# Side-chain chemistry of a minibinder against the NgoFVII B3-like domain

An exposed β-sheet that mixes charged, aromatic and aliphatic side chains poses a chemical problem: a binder has to cover the nonpolar surface while compensating any polar group that it takes out of water. The target here presented such a site. It was the C-terminal B3-like DNA-binding domain of a bacterial NgoFVII-type type II restriction endonuclease, and the binder was a helical miniprotein of 71 residues.

Target sequence: MPKKGDYFIVSLTKSNLSWGTNRHTDSRDKIDGEAYISIPREKAVQFEIYNSNKGKEGIGYNEFNATSDDGLLKVTVKVAGSTKANDVYAKNLQTSGDLKKLGVWFNQINAAVGDRIEVHWISSTDIILTKI

Starting binder: QLARYLSFYKELDENEQEHFLRELAEAEKNGGGPAVEKVIKRFALYEEIARRAERERRRQQAGSESERRRQ

Co-folded model of the target and the binder:
């Protein structure tokens, strides 16, 4: 399980940024894509970042309390894995519940393809997201 | 030495100290003063958020214990 001091840094891809969803300045009725942060497999293995196939769910297992360094995002995130039944290692990090909140934050910080995000564990249950 | 970072550096776990020093060295090499300041602020903020979360847990626990011990 992840612990204080564990971290990874990834560069954002087009897929991570919700396919370039058309933003409407006056509407939130529909956001077509979901945003996510990729988890490098070597880090998922090294830090034992497990999806629900490991048999446990919830905060400290496959969910974490996330805050952004700028204070604009405060949300529970969920880590999810491959569709393969026997793969216990998480592959993606996205918001729990409202799957569009991460995309909103990316827009607020003007995130673009190639920008780097650090995911840093400050405890076994809490992470900080930073565009570095 | 790390005197100007001492206020938070000693509070970092050993793994976090290694991460900080590596990021600091890279910032000095590639971006100079402004990049160095960003790294310092990032790690200071990590520790501040961690300390705030721990204080809140302790305060809530102390309050619950006080209520249960009411005579």
């Amino acid at each position: 399980m992840p612990k204080k001091g564990d971290y990874f840094i990834v560069s954002l891809t087009k897929s991570n940024l919700s396919w370039g969803t058309n933003r409407h300045t006056d509407s939130r009725d529909k956001i077509d894509g979901e945003a996510y942060i990729s988890i490098p497999r070597e880090k998922a293995v090294q830090f034992e970042i497990y999806n629900s196939n490991k048999g446990k769910e919830g905060i400290g297992y496959n969910e974490f309390n996330a805050t952004s360094d700028d204070g604009l995002l405060k949300v529970t995130v969920k880590v999810a894995g491959s569709t393969k039944a026997n793969d216990v290692y998480a592959k993606n990090l996205q918001t729990s519940g409202d799957l569009k909140k991460l995309g909103v934050w990316f827009n607020q910080i003007n995130a673009a393809v190639g920008d780097r995000i650090e995911v840093h564990w400050i405890s076994s249950t809490d992470i900080i997201l930073t565009k570095i | 030495q790390l005197a100007r970072y001492l206020s938070f550096y000693k509070e970092l776990d050993e793994n976090e100290q290694e991460h900080f020093l590596r990021e600091l060295a890279e910032a000095e090499k590639n971006g100079g003063g402004p990049a160095v300041e960003k790294v310092i602020k990032r790690f200071a903020l990590y520790e501040e958020i961690a300390r705030r979360a721990e204080r809140e847990r302790r305060r809530q626990q102390a309050g619950s214990e006080s209520e249960r011990r009411r005579q």

All structures and binding effects were computed, and none was measured. Each variant was compared with the reference, meaning the best design up to that point.

## 1. R42N

R42N was predicted to hurt binding badly. Binder Arg42, in helix 2, had formed a salt bridge with target Glu118 and lain against target Thr130 and Ile132. With asparagine, the complex could not be modelled reliably. The short, neutral amide probably lacked both the reach and the charge to replace arginine.

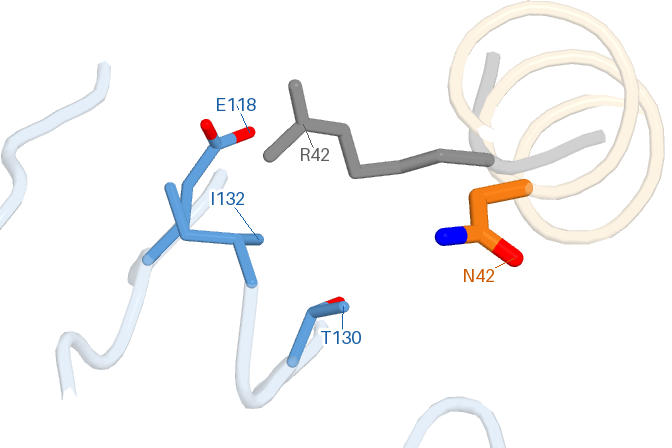
R42N overlaid on the earlier pose, with the old side chain in gray, the new one in orange, and target Glu118, Thr130 and Ile132 in blue. Only one of the repeated predictions is pictured each time, with dashes for its possible hydrogen bonds; the description keeps to bonds found in a majority of the models.

## 2. R42E

The binder was modified through R42E, and its predicted affinity fell steeply. Again no dependable pose emerged. Glutamate would have faced target Glu118 with a like charge, although the asparagine result suggested that losing arginine was damaging even without repulsion.

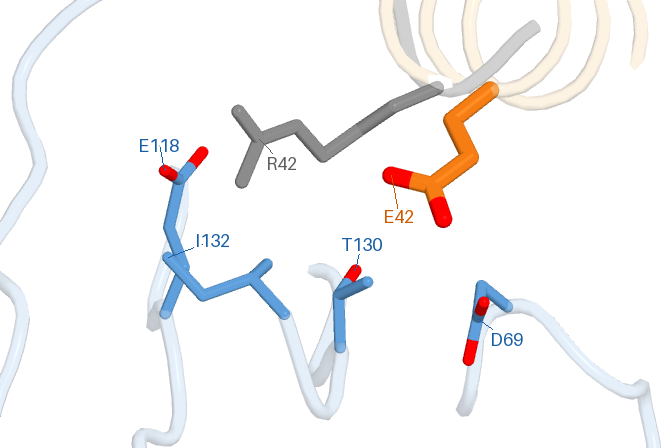
R42E overlaid on the earlier pose, with target Asp69, Glu118, Thr130 and Ile132.

## 3. Y46E

With Y46E swapped in, the design ended up a much weaker predicted binder. Binder Tyr46, in helix 2, had hydrogen-bonded to target Glu118 and Thr130 while resting on Glu118, His120 and Ile128. The variant could not be placed with confidence, plausibly because it removed the ring and brought a carboxylate toward an acidic partner.

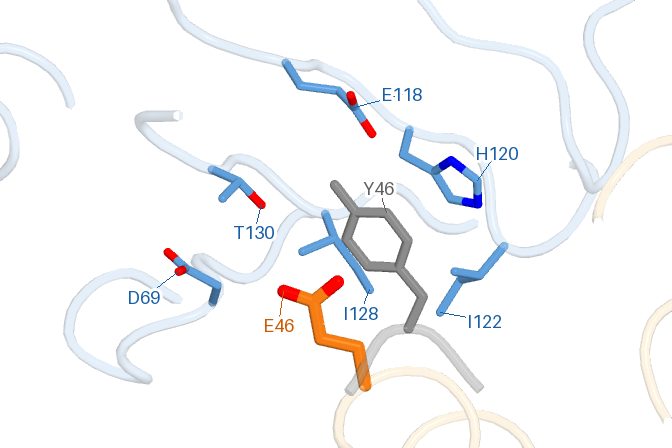
Y46E overlaid on the earlier pose, among target residues including Glu118, His120, Ile128 and Thr130.

## 4. D13T

The binder was altered by D13T, and its modelled grip tightened. This loop residue touched target Lys4 both as aspartate and as threonine, so the contacts did not explain the gain. A neutral, β-branched side chain may have suited the loop better. D13T was carried forward in the new reference.

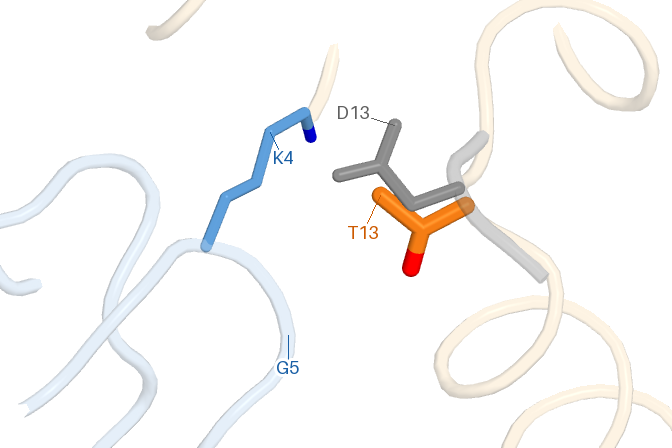
D13T beside target Lys4 and Gly5.

## 5. E11T

Introduced into the reference, E11T produced no net change in predicted binding. Binder Glu11, also in the loop, only grazed target Lys4, and threonine did the same. The negative charge apparently contributed little, and the edit was not kept.

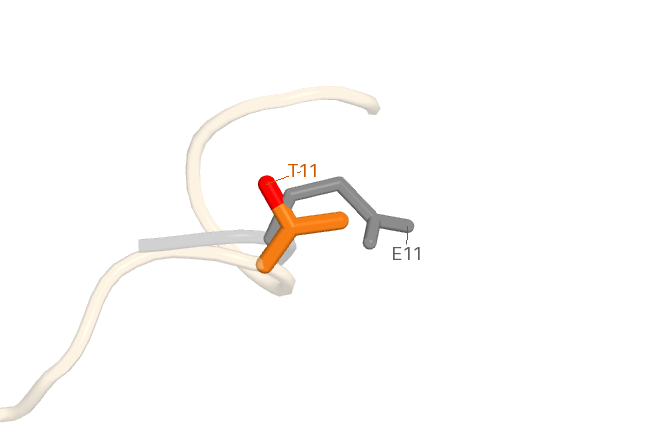
E11T, with no target residue near enough to draw.

## 6. E23L

E23L seemed, in the prediction, to hurt binding severely. Binder Glu23, in helix 1, had sat near the like charge of target Glu118, whereas leucine made no lasting target contact. In helix 2, Arg42 lost its packing against target Ile132, and Tyr46 its packing against target Glu118. Meanwhile, binder Tyr46 reached target Ile122, and binder Arg57 gained a hydrogen bond to target Thr125. Removing an apparent repulsion thus rearranged other contacts, though these mixed changes did not clearly explain so large a loss.

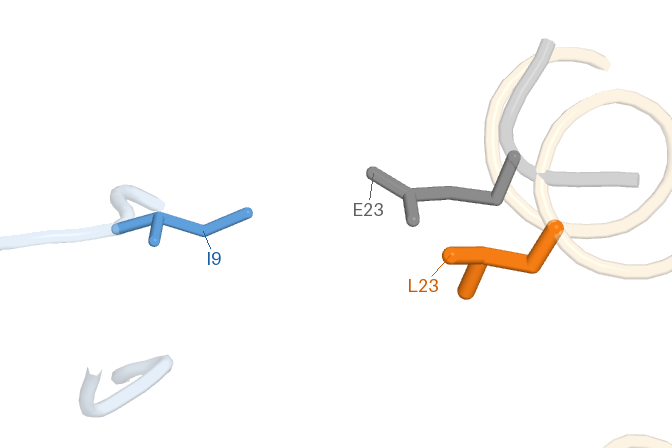
E23L near target Ile9.

## 7. E47P

With E47P, the binder's computed affinity fell sharply. Binder Glu47 had formed a salt bridge with target Lys4, and proline offered no persistent contact in its place. Binder Tyr46 also stopped packing against target Glu118, and binder Glu23 no longer lay near that residue. Proline lacks a backbone NH and may have distorted helix 2, an effect that could not be separated from the lost charge pair.

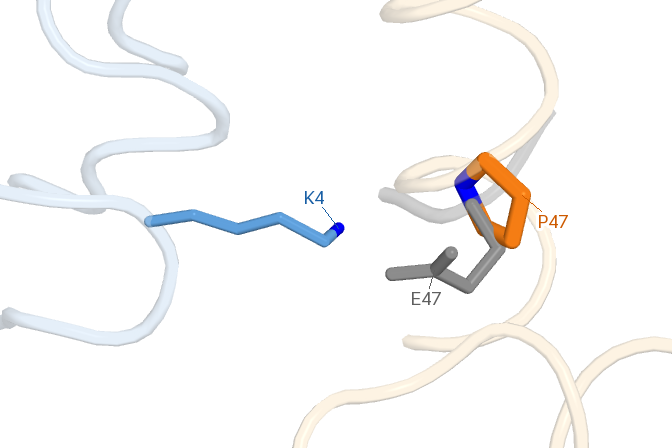
E47P beside target Lys4.

## 8. E11V

Swapping in E11V left predicted binding much like that of the reference. Valine gave up even the glancing contact with target Lys4. Together with the threonine result, this suggested that binder position 11 was peripheral, and glutamate stayed.

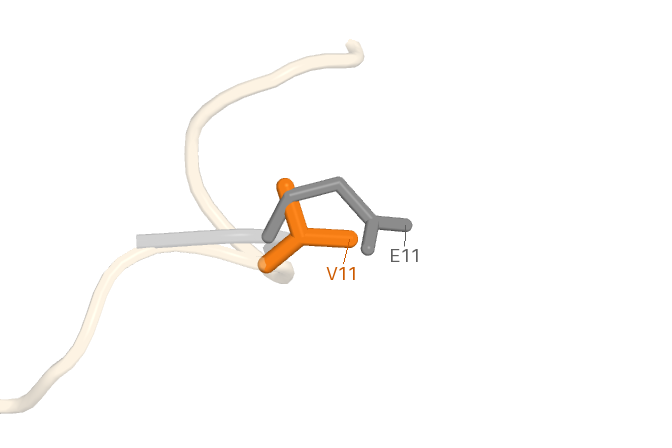
E11V, with no target residue within drawing distance.

## 9. H19W

The binder was altered by H19W, which tightened its predicted hold on the target. Binder His19, in helix 1, had leaned on target Tyr7 and hydrogen-bonded to target Glu118. Tryptophan instead hydrogen-bonded to Tyr7 and spread across target Tyr7, Glu118 and His120. The larger indole probably helped by covering more of the sheet while still offering a polar NH.

Elsewhere, binder Glu16 lost its packing against target His120, binder Arg42 lost contact with target Ile132, and binder Glu23 was no longer close to target Glu118. The reference became D13T/H19W.

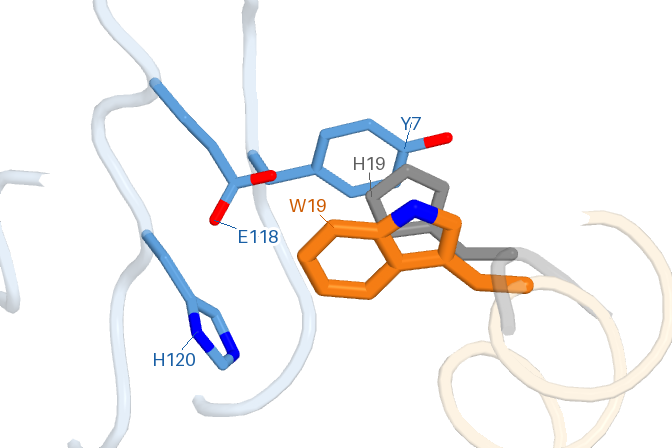
H19W with target Tyr7, Glu118 and His120.

## 10. R22E

Introduced into this reference, R22E produced no appreciable change in computed binding. Binder Arg22, in helix 1, had hydrogen-bonded to target Tyr7, while glutamate found no stable partner. That bond appeared dispensable, perhaps because binder Trp19 also engaged Tyr7. Arginine was retained.

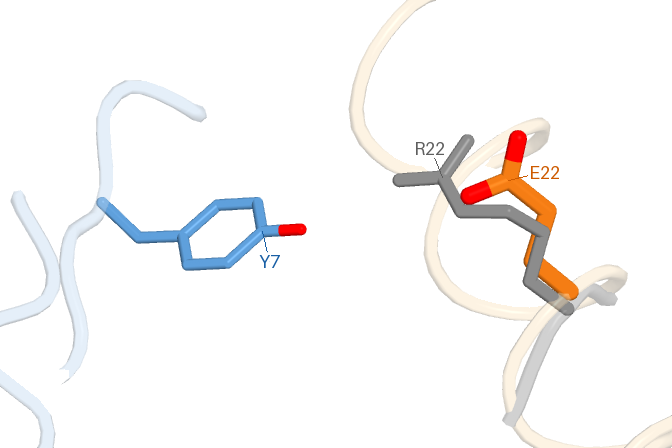
R22E near target Tyr7.

## 11. S64E

S64E appeared binding-neutral in the model. Binder position 64 lay far along helix 2, where neither serine nor glutamate engaged the target consistently, so the added charge presumably had little to act on. The reference stood.

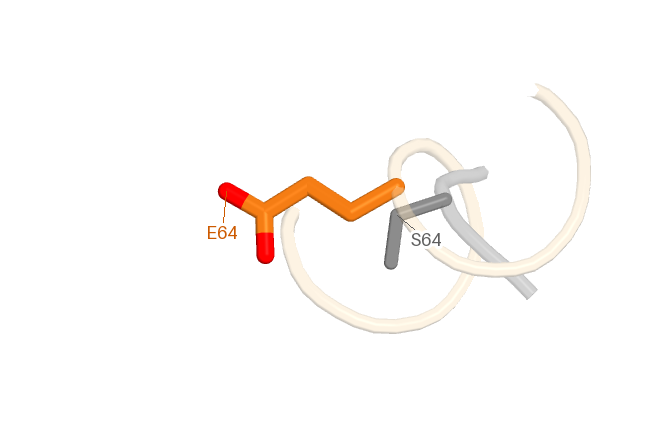
S64E, with no target residue close enough to show.

## 12. E56R

The binder was modified through E56R, and its expected affinity held steady. Binder Glu56, in helix 2, had no regular target partner, and arginine came near the like charge of target Lys74. Water may have screened these flexible side chains from each other. The edit was not adopted.

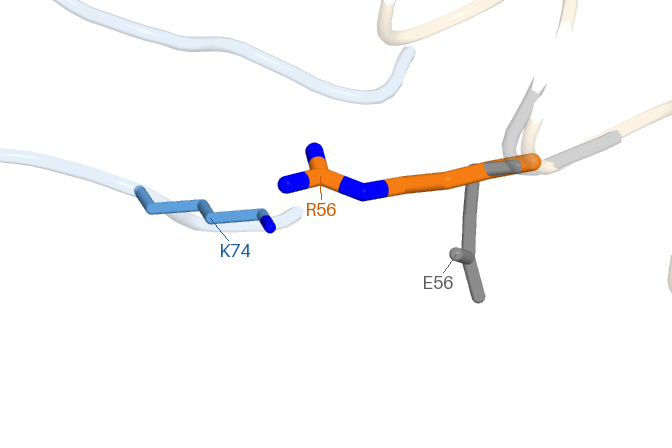
E56R near target Lys74.

## 13. A50L

Swapping in A50L gave a far weaker predicted binder. The methyl group of binder Ala50, in helix 2, had rested on target Ile122, and with leucine no trustworthy pose was found. The helix probably approached the sheet too closely here to admit a larger group.

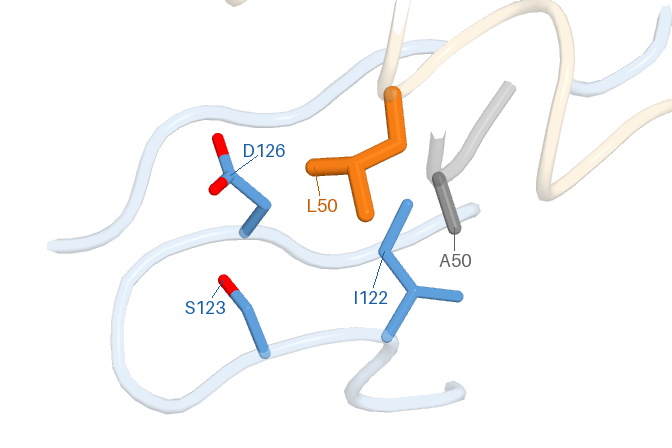
A50L overlaid on the earlier pose, with target Ile122, Ser123 and Asp126.

## 14. I49E

The binder was altered by I49E, and its modelled grip loosened greatly. Glutamate still touched target Ile128, as binder Ile49 had from helix 2, but a carboxylate is costly to desolvate against hydrocarbon. The disturbance also spread: binder Thr13 lost contact with target Lys4, binder Glu16 its hydrogen bond to target His120, and binder Ala50 its packing against target Ile122.

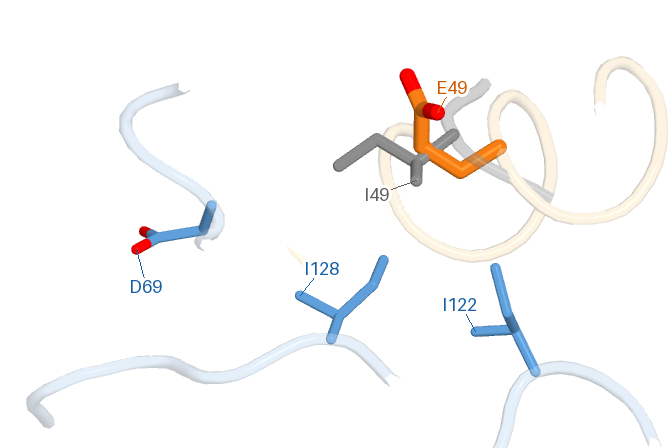
I49E with target Asp69, Ile122 and Ile128.

## 15. A50F

Introduced into the reference, A50F produced a large loss in predicted binding. Despite its size, phenylalanine only brushed target Ile122, where alanine had packed, and the binder shifted. Hydrogen bonds from binder Glu16 and Arg22 to target His120 and Tyr7, respectively, disappeared, as did the packing of binder Trp19 against target Glu118. As with leucine, lack of room was the likely cause.

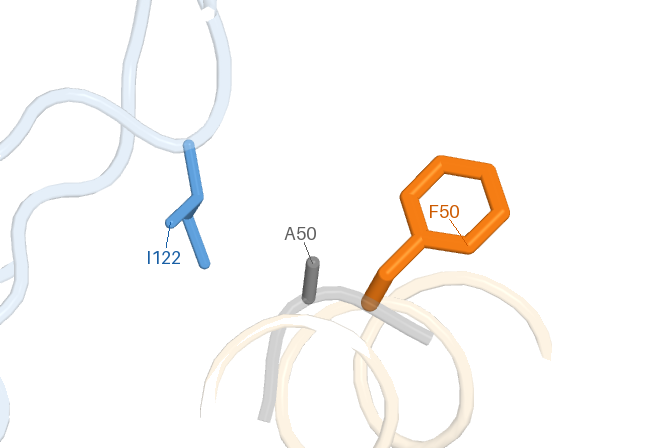
A50F beside target Ile122.

## 16. N15F

N15F was predicted to hurt binding heavily. Binder Asn15, in helix 1, had hydrogen-bonded to the backbone of target Gly5, and the variant yielded no reliable complex. A phenyl ring could not supply that bond and may also have crowded the target strand.

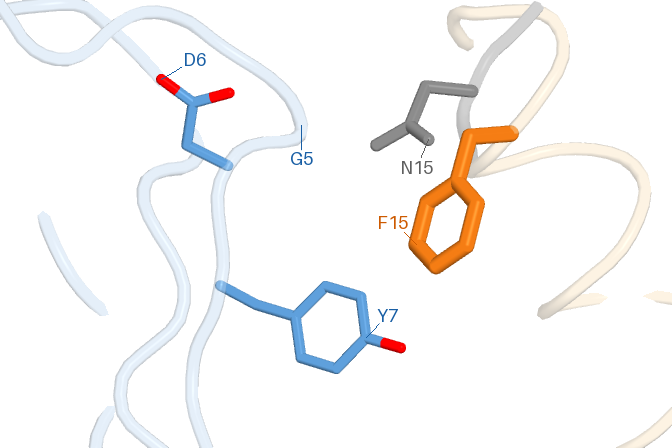
N15F overlaid on the earlier pose, with target Gly5, Asp6 and Tyr7.

## The final design

The best design was D13T/H19W. It was predicted to bind far better than the starting binder, and its interface was modelled with confidence.

Final binder: QLARYLSFYKELTENEQEWFLRELAEAEKNGGGPAVEKVIKRFALYEEIARRAERERRRQQAGSESERRRQ

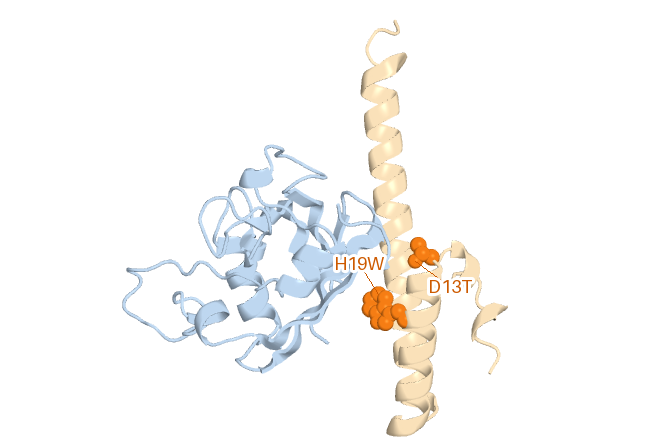
The final complex, with the target in pale blue, the binder in pale orange, and the D13T/H19W side chains as orange spheres.

## What this target wanted from a binder

On binder helix 2, the predictions favored a long cation at position 42 and a hydrogen-bonding aromatic at 46, both engaging target Glu118. They also favored a nonpolar side chain at 49 against target Ile128 and a very small one at 50 against target Ile122. On helix 1, they favored a broad aromatic with a polar NH at 19, over target Tyr7, Glu118 and His120, and a small hydrogen-bonding residue at 15. Threonine was preferred to aspartate at loop position 13.

Binder Glu16 and Glu47 both paired with target Lys4, binder Leu45 lay against target Asp69, and binder Arg57 formed a salt bridge with target Asp126, although of these only position 47 was edited. Binder positions 11, 22, 56 and 64 tolerated the substitutions tried.

The predictions argued against acids at binder positions 42, 46 and 49, asparagine at 42, bulky hydrophobic groups at 15 and 50, and proline at 47. They also disfavored leucine at 23, even though the glutamate it replaced had looked electrostatically unfavorable.